The target was a DUF6894 domain-containing protein from Mesorhizobium.

Target sequence: MPRYYLDLYNGDGLTVDDDGQVFETRERMRREAIRILPDIVRDEIIENDHTAITVKVRDEDGRQIFEASLVVSSGWCD

Starting minibinder sequence: SKSENKIRAKVGGLDLRVEISSDDDDSITLTVSFFYDREDDKTEDIIEEIFELLLEFFEVIASNNDVEEAMEIFRDVLEDFGFDADEFEDEDD

This is the structural model for those sequences.
Amino acid sequence: MPRYYLDLYNGDGLTVDDDGQVFETRERMRREAIRILPDIVRDEIIENDHTAITVKVRDEDGRQIFEASLVVSSGWCD
Amino acid sequence: SKSENKIRAKVGGLDLRVEISSDDDDSITLTVSFFYDREDDKTEDIIEEIFELLLEFFEVIASNNDVEEAMEIFRDVLEDFGFDADEFEDEDD
């Protein structure tokens, strides 16, 4: 089964996935990459008016094959 | 080319704007903006409601390759939560 590497980009930071994960299908990989974004953002939207988180998925050849981003902004109504 | 999928929805003093962008099956961006009365602060109730909506939206995106279908489901989710959704602003040509 292919191994995928999910790198996390959070504004100022990059967390590189050196270990990777094996997924049975590309669909399972895509679902995992998408589902981790809300959890990461939840605590940040309490303290910040703007949060942008990106997961970039690399295959074993180092090629980016998928990218998911979540951008959340908040402010006051007038 | 960019698909224009935008929803603006309101409930009480909360004004929510949602956009989804996708370039084929290789990338997806969900953009959410919400505005609220400052007298209420970002209460745990508002944050929890936004988080639940984000989970629903992302599950729909994960289950569908069709952004347009996903946005229709988003509208249904918003209306079930009591939002008055308006999606006619710059949605399609």
């Amino acid at each position: 089964m292919p191994r995928y590497y999910l790198d996390l980009y959070n504004g100022d930071g990059l967390t590189v996935d050196d270990d990777g994960q094996v997924f049975e299908t590309r669909e399972r990989m895509r679902r995992e990459a998408i589902r981790i974004l809300p959890d990461i953002v939840r605590d940040e939207i309490i303290e910040n008016d703007h949060t942008a988180i990106t997961v970039k998925v690399r295959d074993e050849d180092g090629r980016q094959i998928f990218e998911a981003s979540l951008v959340v902004s908040s402010g006051w109504c007038d | 080319s960019k698909s224009e999928n935008k929803i603006r929805a309101k409930v009480g003093g909360l004004d929510l704007r949602v956009e989804i962008s996708s370039d084929d099956d290789d990338s997806i961006t969900l953009t959410v903006s919400f505005f609220y009365d400052r007298e209420d602060d970002k209460t745990e109730d508002i944050i929890e409601e936004i988080f639940e909506l984000l989970l629903e939206f992302f599950e729909v995106i994960a289950s569908n390759n069709d952004v347009e279908e996903a946005m229709e489901i988003f509208r249904d989710v918003l209306e079930d939560f009591g939002f008055d959704a308006d999606e006619f602003e710059d949605e399609d040509d």

All structures and effects on binding were computed predictions, and none was measured in the laboratory.

The first trial combined S33->T, R38->P and F51->E. Binder strand residue S33 had grazed target S73, loop residue R38 had rested against target W76, and helix residue F51 had lain against target P38 and R42. When introduced together, the mutations were predicted to impair binding, and the starting design remained the parent. T33 and the new proline kept the old contacts, but E51 only brushed target R42, I45 and I46, and binder I47 lost target I45. Reduced nonpolar contact may have contributed, although no mutation was isolated.

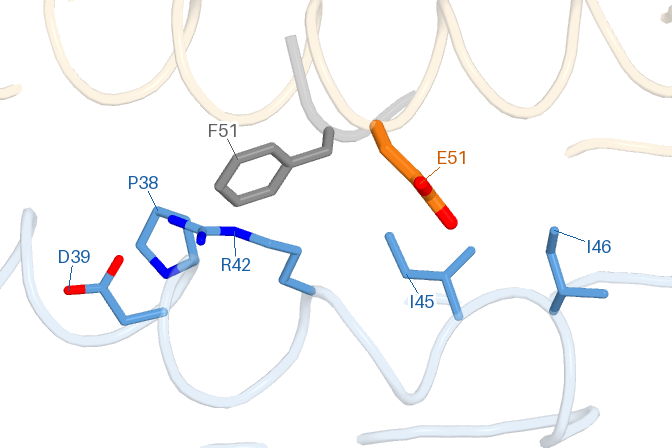
F51->E near target P38, R42, I45 and I46, with the old side chain gray, the new one orange and target residues blue. These views use one predicted model apiece and draw its polar contacts as dashes; a bond that most other predictions lack is treated as absent in the text.

L55->V shortened a binder helix residue that had contacted target P38. After this mutation, the binder was predicted to hold the target about as tightly as the parent, which was retained. V55 scarcely reached the proline, while binder I28 gained target F66. Close contact at position 55 therefore seemed dispensable.

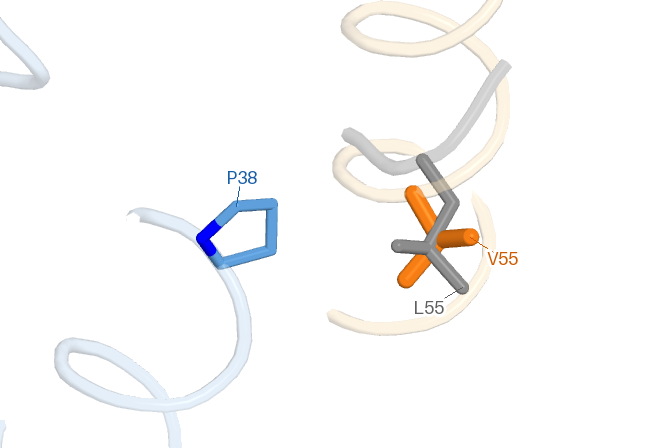
L55->V beside target P38.

The next trial combined R38->P, T43->R and F51->E. Binder R38 had contacted target W76, helix residue T43 had no steady partner, and F51 had contacted target P38 and R42. Carrying these mutations, the modelled complex appeared more stable, and this design became the parent. R43 hydrogen-bonded to target S74 and the backbone of I45, I46 and N48, and formed a salt bridge with D49. The proline kept target W76 and E51 kept R42, while binder E59 lost its salt bridge to target R31. Arginine's long reach and positive charge plausibly suited the end of the target helix and the acidic loop beyond it. However, the design also differed from the first trial in retaining S33, so R43 could not take sole credit.

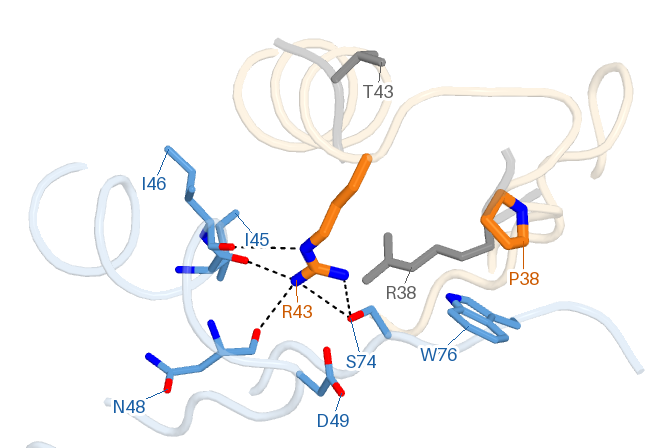
T43->R and R38->P with target I45, I46, N48, D49, S74 and W76.

A62->I enlarged a binder helix residue lying against target R31, I34 and R35. The predicted consequence was preserved binding, and the parent was kept. I62 touched the same residues, while binder F35 gained target C77 and N65 lost a hydrogen bond to target R30. The site apparently had room for bulk without rewarding it.

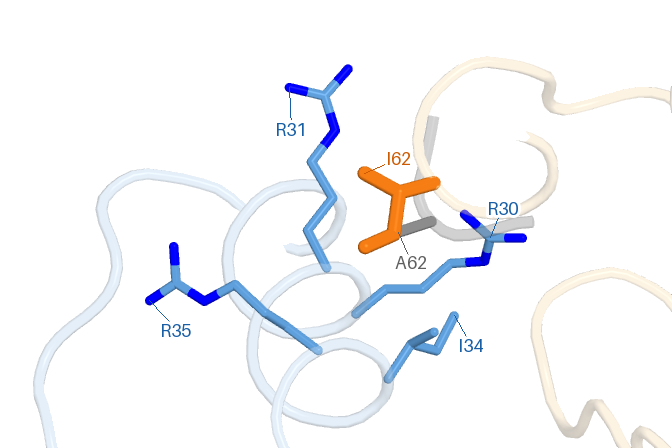
A62->I with target R30, R31, I34 and R35.

F34->L altered a binder strand residue whose ring contacted target V72 and S74 and whose backbone paired with target S73 and G75. Introduced into the parent, it was predicted to impair binding severely and was discarded. L34 kept the backbone bonds and S74 but lost V72, and binder F35 and I61 lost target G75 and I34, respectively. Leucine probably could not fill the space occupied by the larger, flat ring.

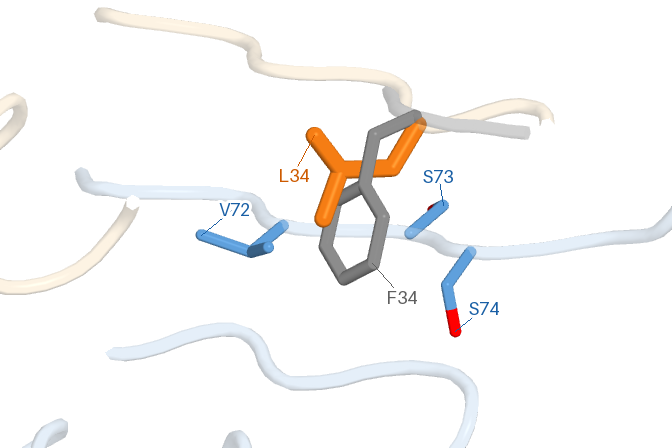
F34->L with target V72, S73 and S74.

I61->D placed a charge in the binder helix, where isoleucine had contacted target I34 and made a backbone hydrogen bond to target R30. The resulting binder was expected to hold on far more loosely than the parent and was dropped. D61 formed a salt bridge with target R31 but lay near the like-charged E27. Binder D25 and D26 lost their bonds to target R26, and F58 lost target L37. The new ion pair apparently could not offset repulsion and lost hydrophobic contact.

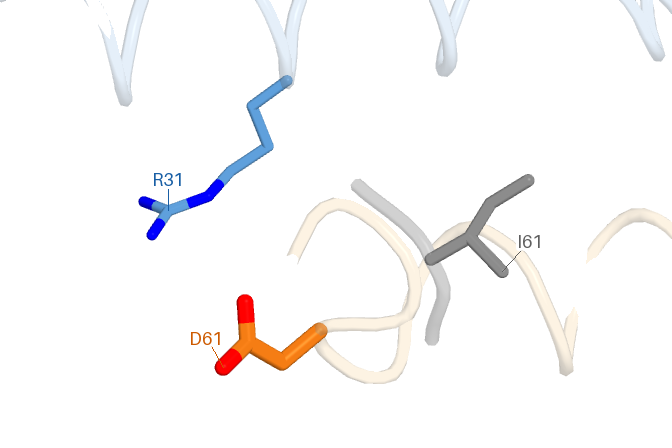
I61->D near target R31, with the old binder overlaid on the new pose.

E51->M replaced a binder helix residue that had leaned on target R42. With methionine, the modelled complex appeared as stable as the parent, which stayed in place. M51 reached target P38 and I45 as well as R42. These added nonpolar contacts brought no evident gain, suggesting a permissive position.

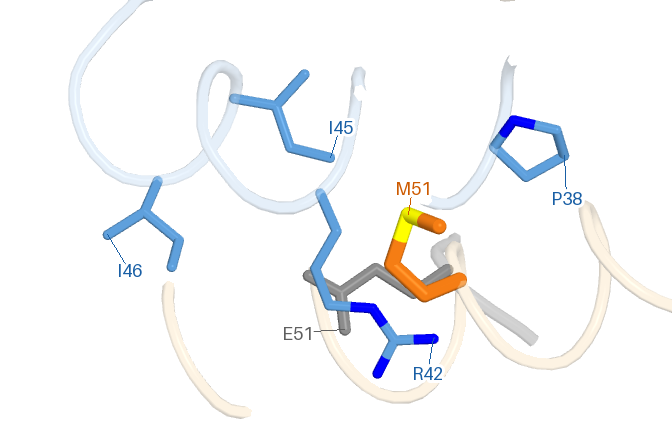
E51->M with target P38, R42, I45 and I46.

L54->I changed a binder helix residue in only faint contact with target P38, V41, I45, L70 and V72. Predicted binding was preserved, and the mutation was not adopted. I54 settled against target P38, while binder A62 lost target I34. Either isomer presumably suited this hydrophobic surface.

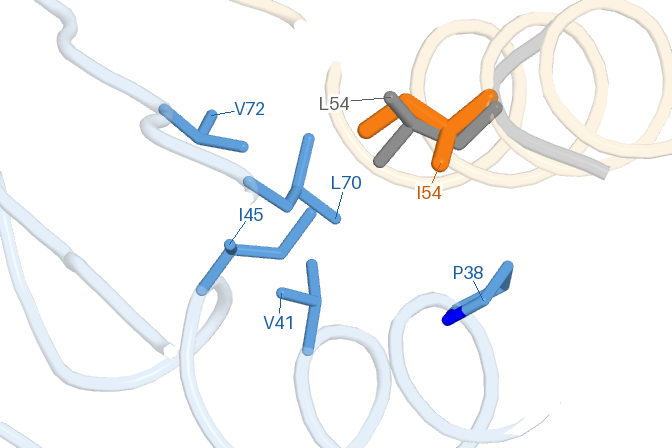
L54->I with target P38, V41, I45, L70 and V72.

I28->L, F34->L and D92->E were tried together. Binder strand residue I28 had contacted target I34, F66 and A68, F34 had contacted target V72 and S74, and loop residue D92 had no steady partner. The set was predicted to impair binding greatly and was rejected. Both leucines kept their backbone pairing, but L28 lost target F66 and A68, L34 lost V72, and E92 remained unengaged. Given its effect alone, F34->L could have accounted for the decline.

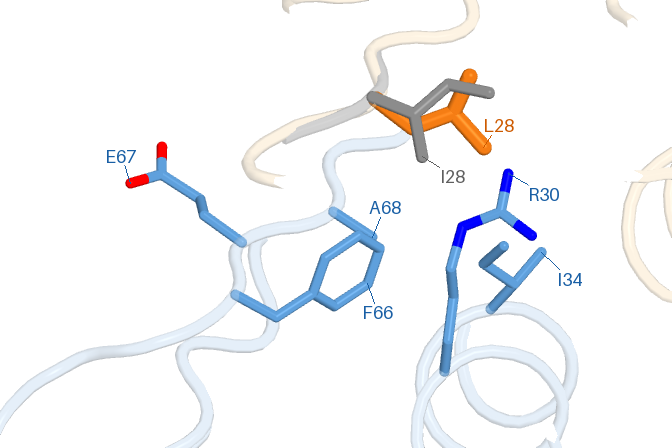
I28->L with target I34, F66, E67 and A68.

F34->H put a different ring at the binder position facing target V72 and S74. After this mutation, the predicted hold on the target was much looser, and the parent was kept. H34 retained the backbone pairing and added a hydrogen bond to target S74 but lost V72, while binder R43 lost its bond to target I46. Leucine and histidine thus shared the loss of V72, implying a need for both size and hydrophobicity.

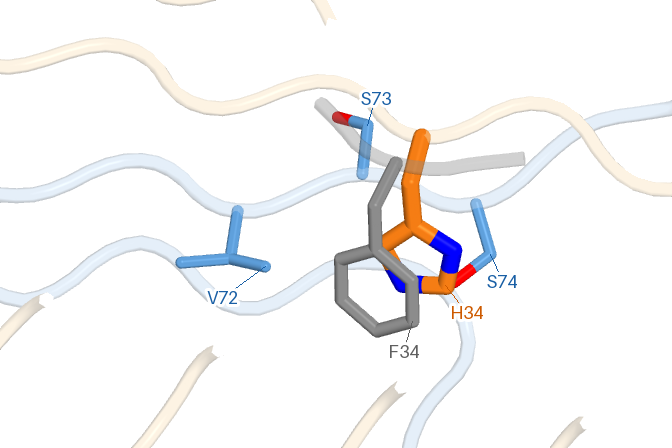
F34->H with target V72, S73 and S74.

The following trial combined D25->E, P38->H and I47->R. In the binder's loops, D25 had made a backbone hydrogen bond to target R26 and P38 had contacted target W76, while helix residue I47 had lain against target I45 and I46. The modelled complex appeared less stable than the parent, and none of the mutations was kept. E25 and H38 preserved the old contacts. R47 hydrogen-bonded to the backbone of target I45 and I46, but its nonpolar contact was limited to I46. It may have competed with binder R43 for the same backbone groups, although no mutation was tested alone.

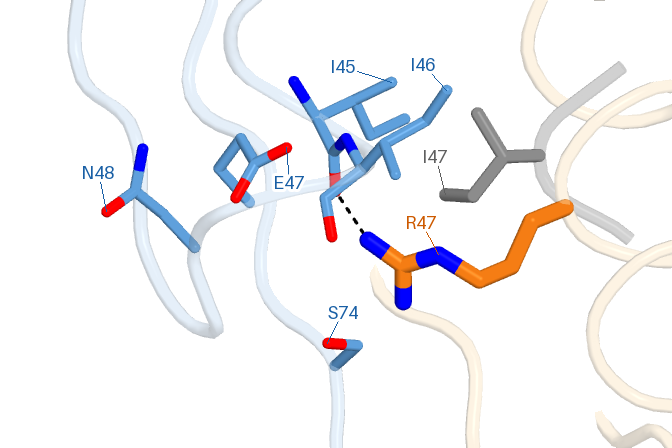
I47->R with target I45, I46, N48 and S74.

T31->I made the binder strand residue next to target V71 more hydrophobic. The expected consequence was preserved binding, leaving the parent unchanged. I31 still contacted V71, while binder A62 lost target I34. Both side chains are beta-branched and favor strands, which may explain their equivalence.

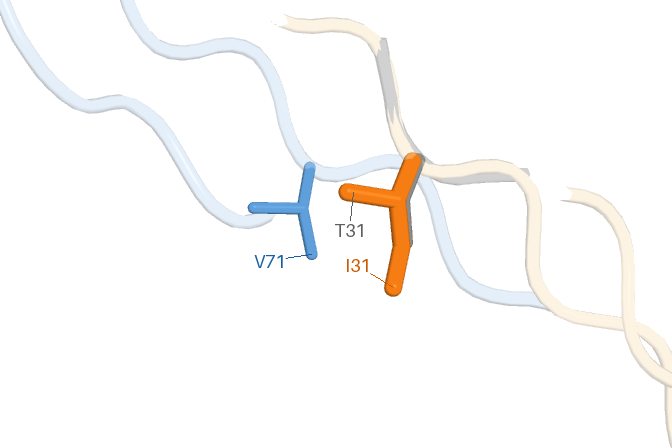
T31->I beside target V71.

F35->Y added a hydroxyl to the binder strand residue lying over target G75. It had no predicted effect on binding and was not carried forward. Y35 kept the same contact, and its hydroxyl apparently found no target partner.

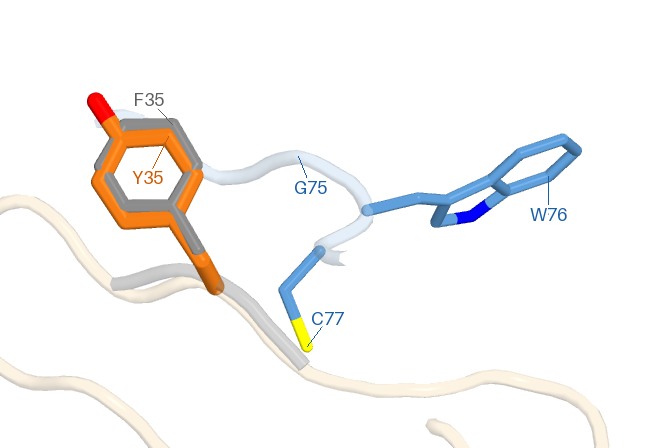
F35->Y with target G75, W76 and C77.

A62->E introduced an acid where the binder helix met target R31, I34 and R35. The binder was predicted to hold on about as tightly as the parent, which was retained. E62 contacted only R35, without forming a salt bridge, and binder E59 lost its own bridge to that arginine. Nearby positive charge was evidently not enough to make glutamate useful.

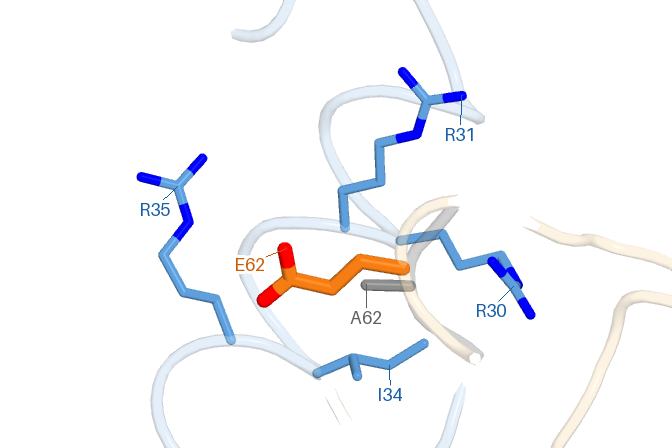
A62->E with target R30, R31, I34 and R35.

F58->A removed a binder helix ring that had contacted target I34, L37, P38 and L70. Carrying alanine, the modelled complex appeared more stable, and this design became the parent. A58 touched only target P38 and binder D26 lost its salt bridge to target R26, but binder L54 gained target V72. Removing the ring may have let the helix sit more favorably, although the contacts did not fully explain the gain.

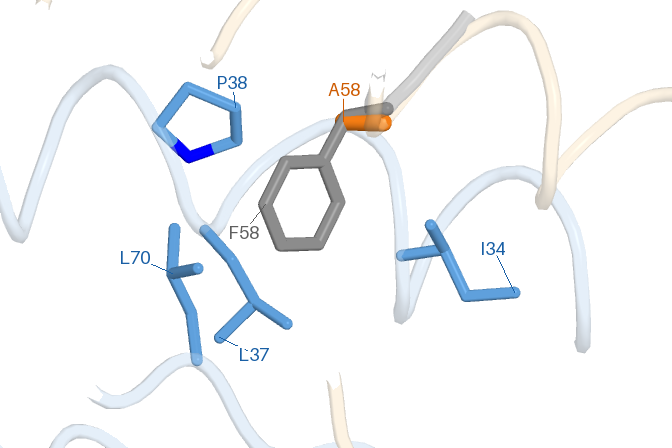
F58->A with target I34, L37, P38 and L70.

I28->L, F34->L and A62->I were then applied to the new parent. Binder I28 had contacted target I34 and A68, F34 had contacted target V72 and S74, and A62 had contacted target R31 and I34, with a backbone hydrogen bond to R30. The predicted consequence was greatly weakened binding, and the set was discarded. L28 lost target A68, L34 kept only its backbone bonds, and I62 gained target R35. Binder residues 61, 62 and 64 all lost their bonds to target R30. F34->L was again the likeliest cause.

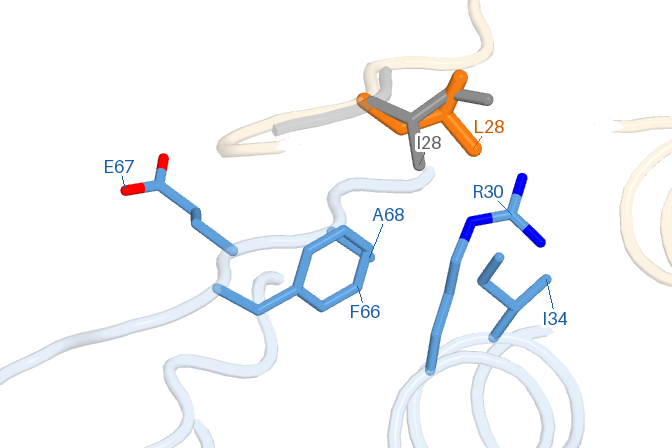
I28->L with target R30, I34, E67 and A68.

A62->I was next tried alone, replacing the binder alanine beside target R30, R31 and I34. In this background it had no predicted effect on binding, and the parent stood. I62 gained target R35 but lost the R30 bond, and binder E59, N64 and N65 lost polar contacts with target R35, R30 and E27, respectively. These interactions seemed expendable, and the result argued against I62 alone having caused the preceding decline.

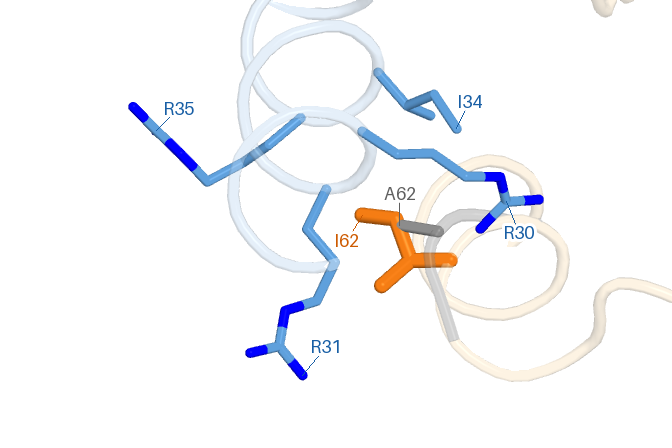
A62->I with target R30, R31, I34 and R35.

F34->L, L54->A and A62->I were combined. Binder F34 had contacted target V72 and S74, L54 had contacted target L70 and V72, and A62 had lain by target R30, R31 and I34. The binder was expected to hold on far more loosely than the parent and was not kept. L34 retained only backbone pairing, A54 merely grazed target P38 and L70, and I62 kept target R31 and I34. Binder R43 also lost target D49 and S74. Uncovering target V72 from both sides was probably costly, though any contribution from L54->A could not be separated from that of F34->L.

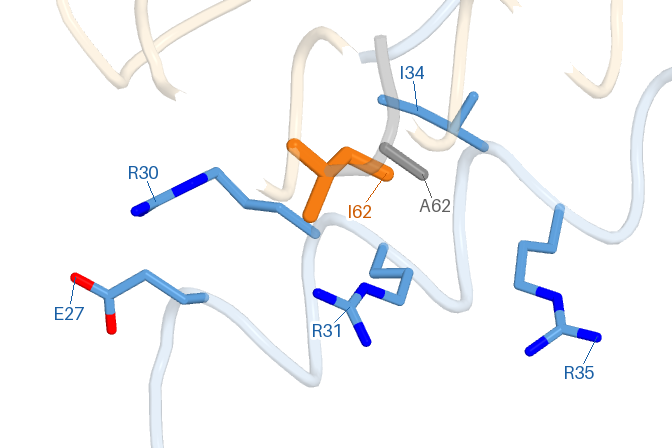
A62->I with target E27, R30, R31, I34 and R35.

I47->L exchanged isomers at the binder helix position touching target I45. The modelled complex appeared as stable as the parent, which was retained. L47 kept that contact, while binder N64 lost its bond to target R30. Either aliphatic shape seemed adequate here.

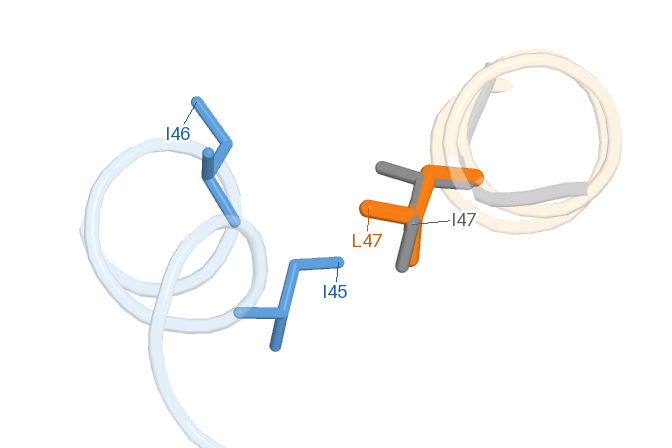
I47->L with target I45 and I46.

The best design overall carried R38->P, T43->R, F51->E and F58->A. Its interface was modelled with confidence, and its predicted binding was far better than that of the starting design.

Final sequence: SKSENKIRAKVGGLDLRVEISSDDDDSITLTVSFFYDPEDDKREDIIEEIEELLLEFAEVIASNNDVEEAMEIFRDVLEDFGFDADEFEDEDD

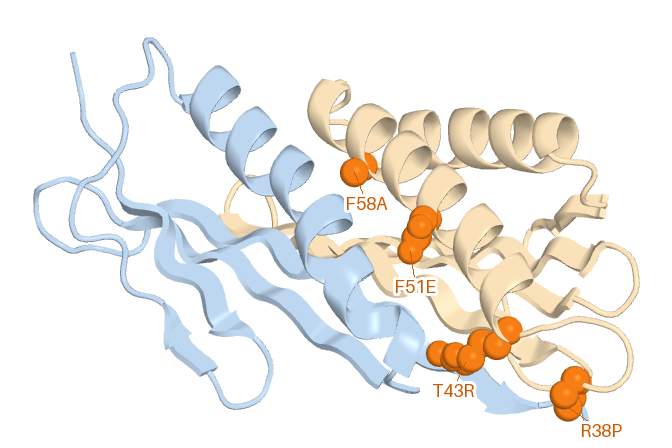
The final complex, with the target pale blue, the binder pale orange and side chains that differ from the start shown as orange spheres.

For this target, the predictions favored a binder strand, residues 26 to 36, paired through its backbone with target E67 to C77, alongside a helix covering the target's hydrophobic surface. Position 34 called for a large nonpolar ring reaching target V72, and position 61 favored isoleucine against target I34 over an acid near E27. Position 58 did better with alanine than phenylalanine, with aliphatic L54 covering target L70 and V72. Arginine at 43, engaging target D49 and the nearby backbone, was part of a favorable combination with binder P38 and E51.

Binder positions 31, 35, 47, 54 and 55 tolerated conservative changes, while 51 and 62 accepted both nonpolar and acidic side chains. The predictions argued most strongly against leucine or histidine at 34 and aspartate at 61, and more tentatively against a second arginine at 47. Where hydrophobic contact was lost at 34 or 61, a new hydrogen bond or salt bridge did not rescue predicted binding.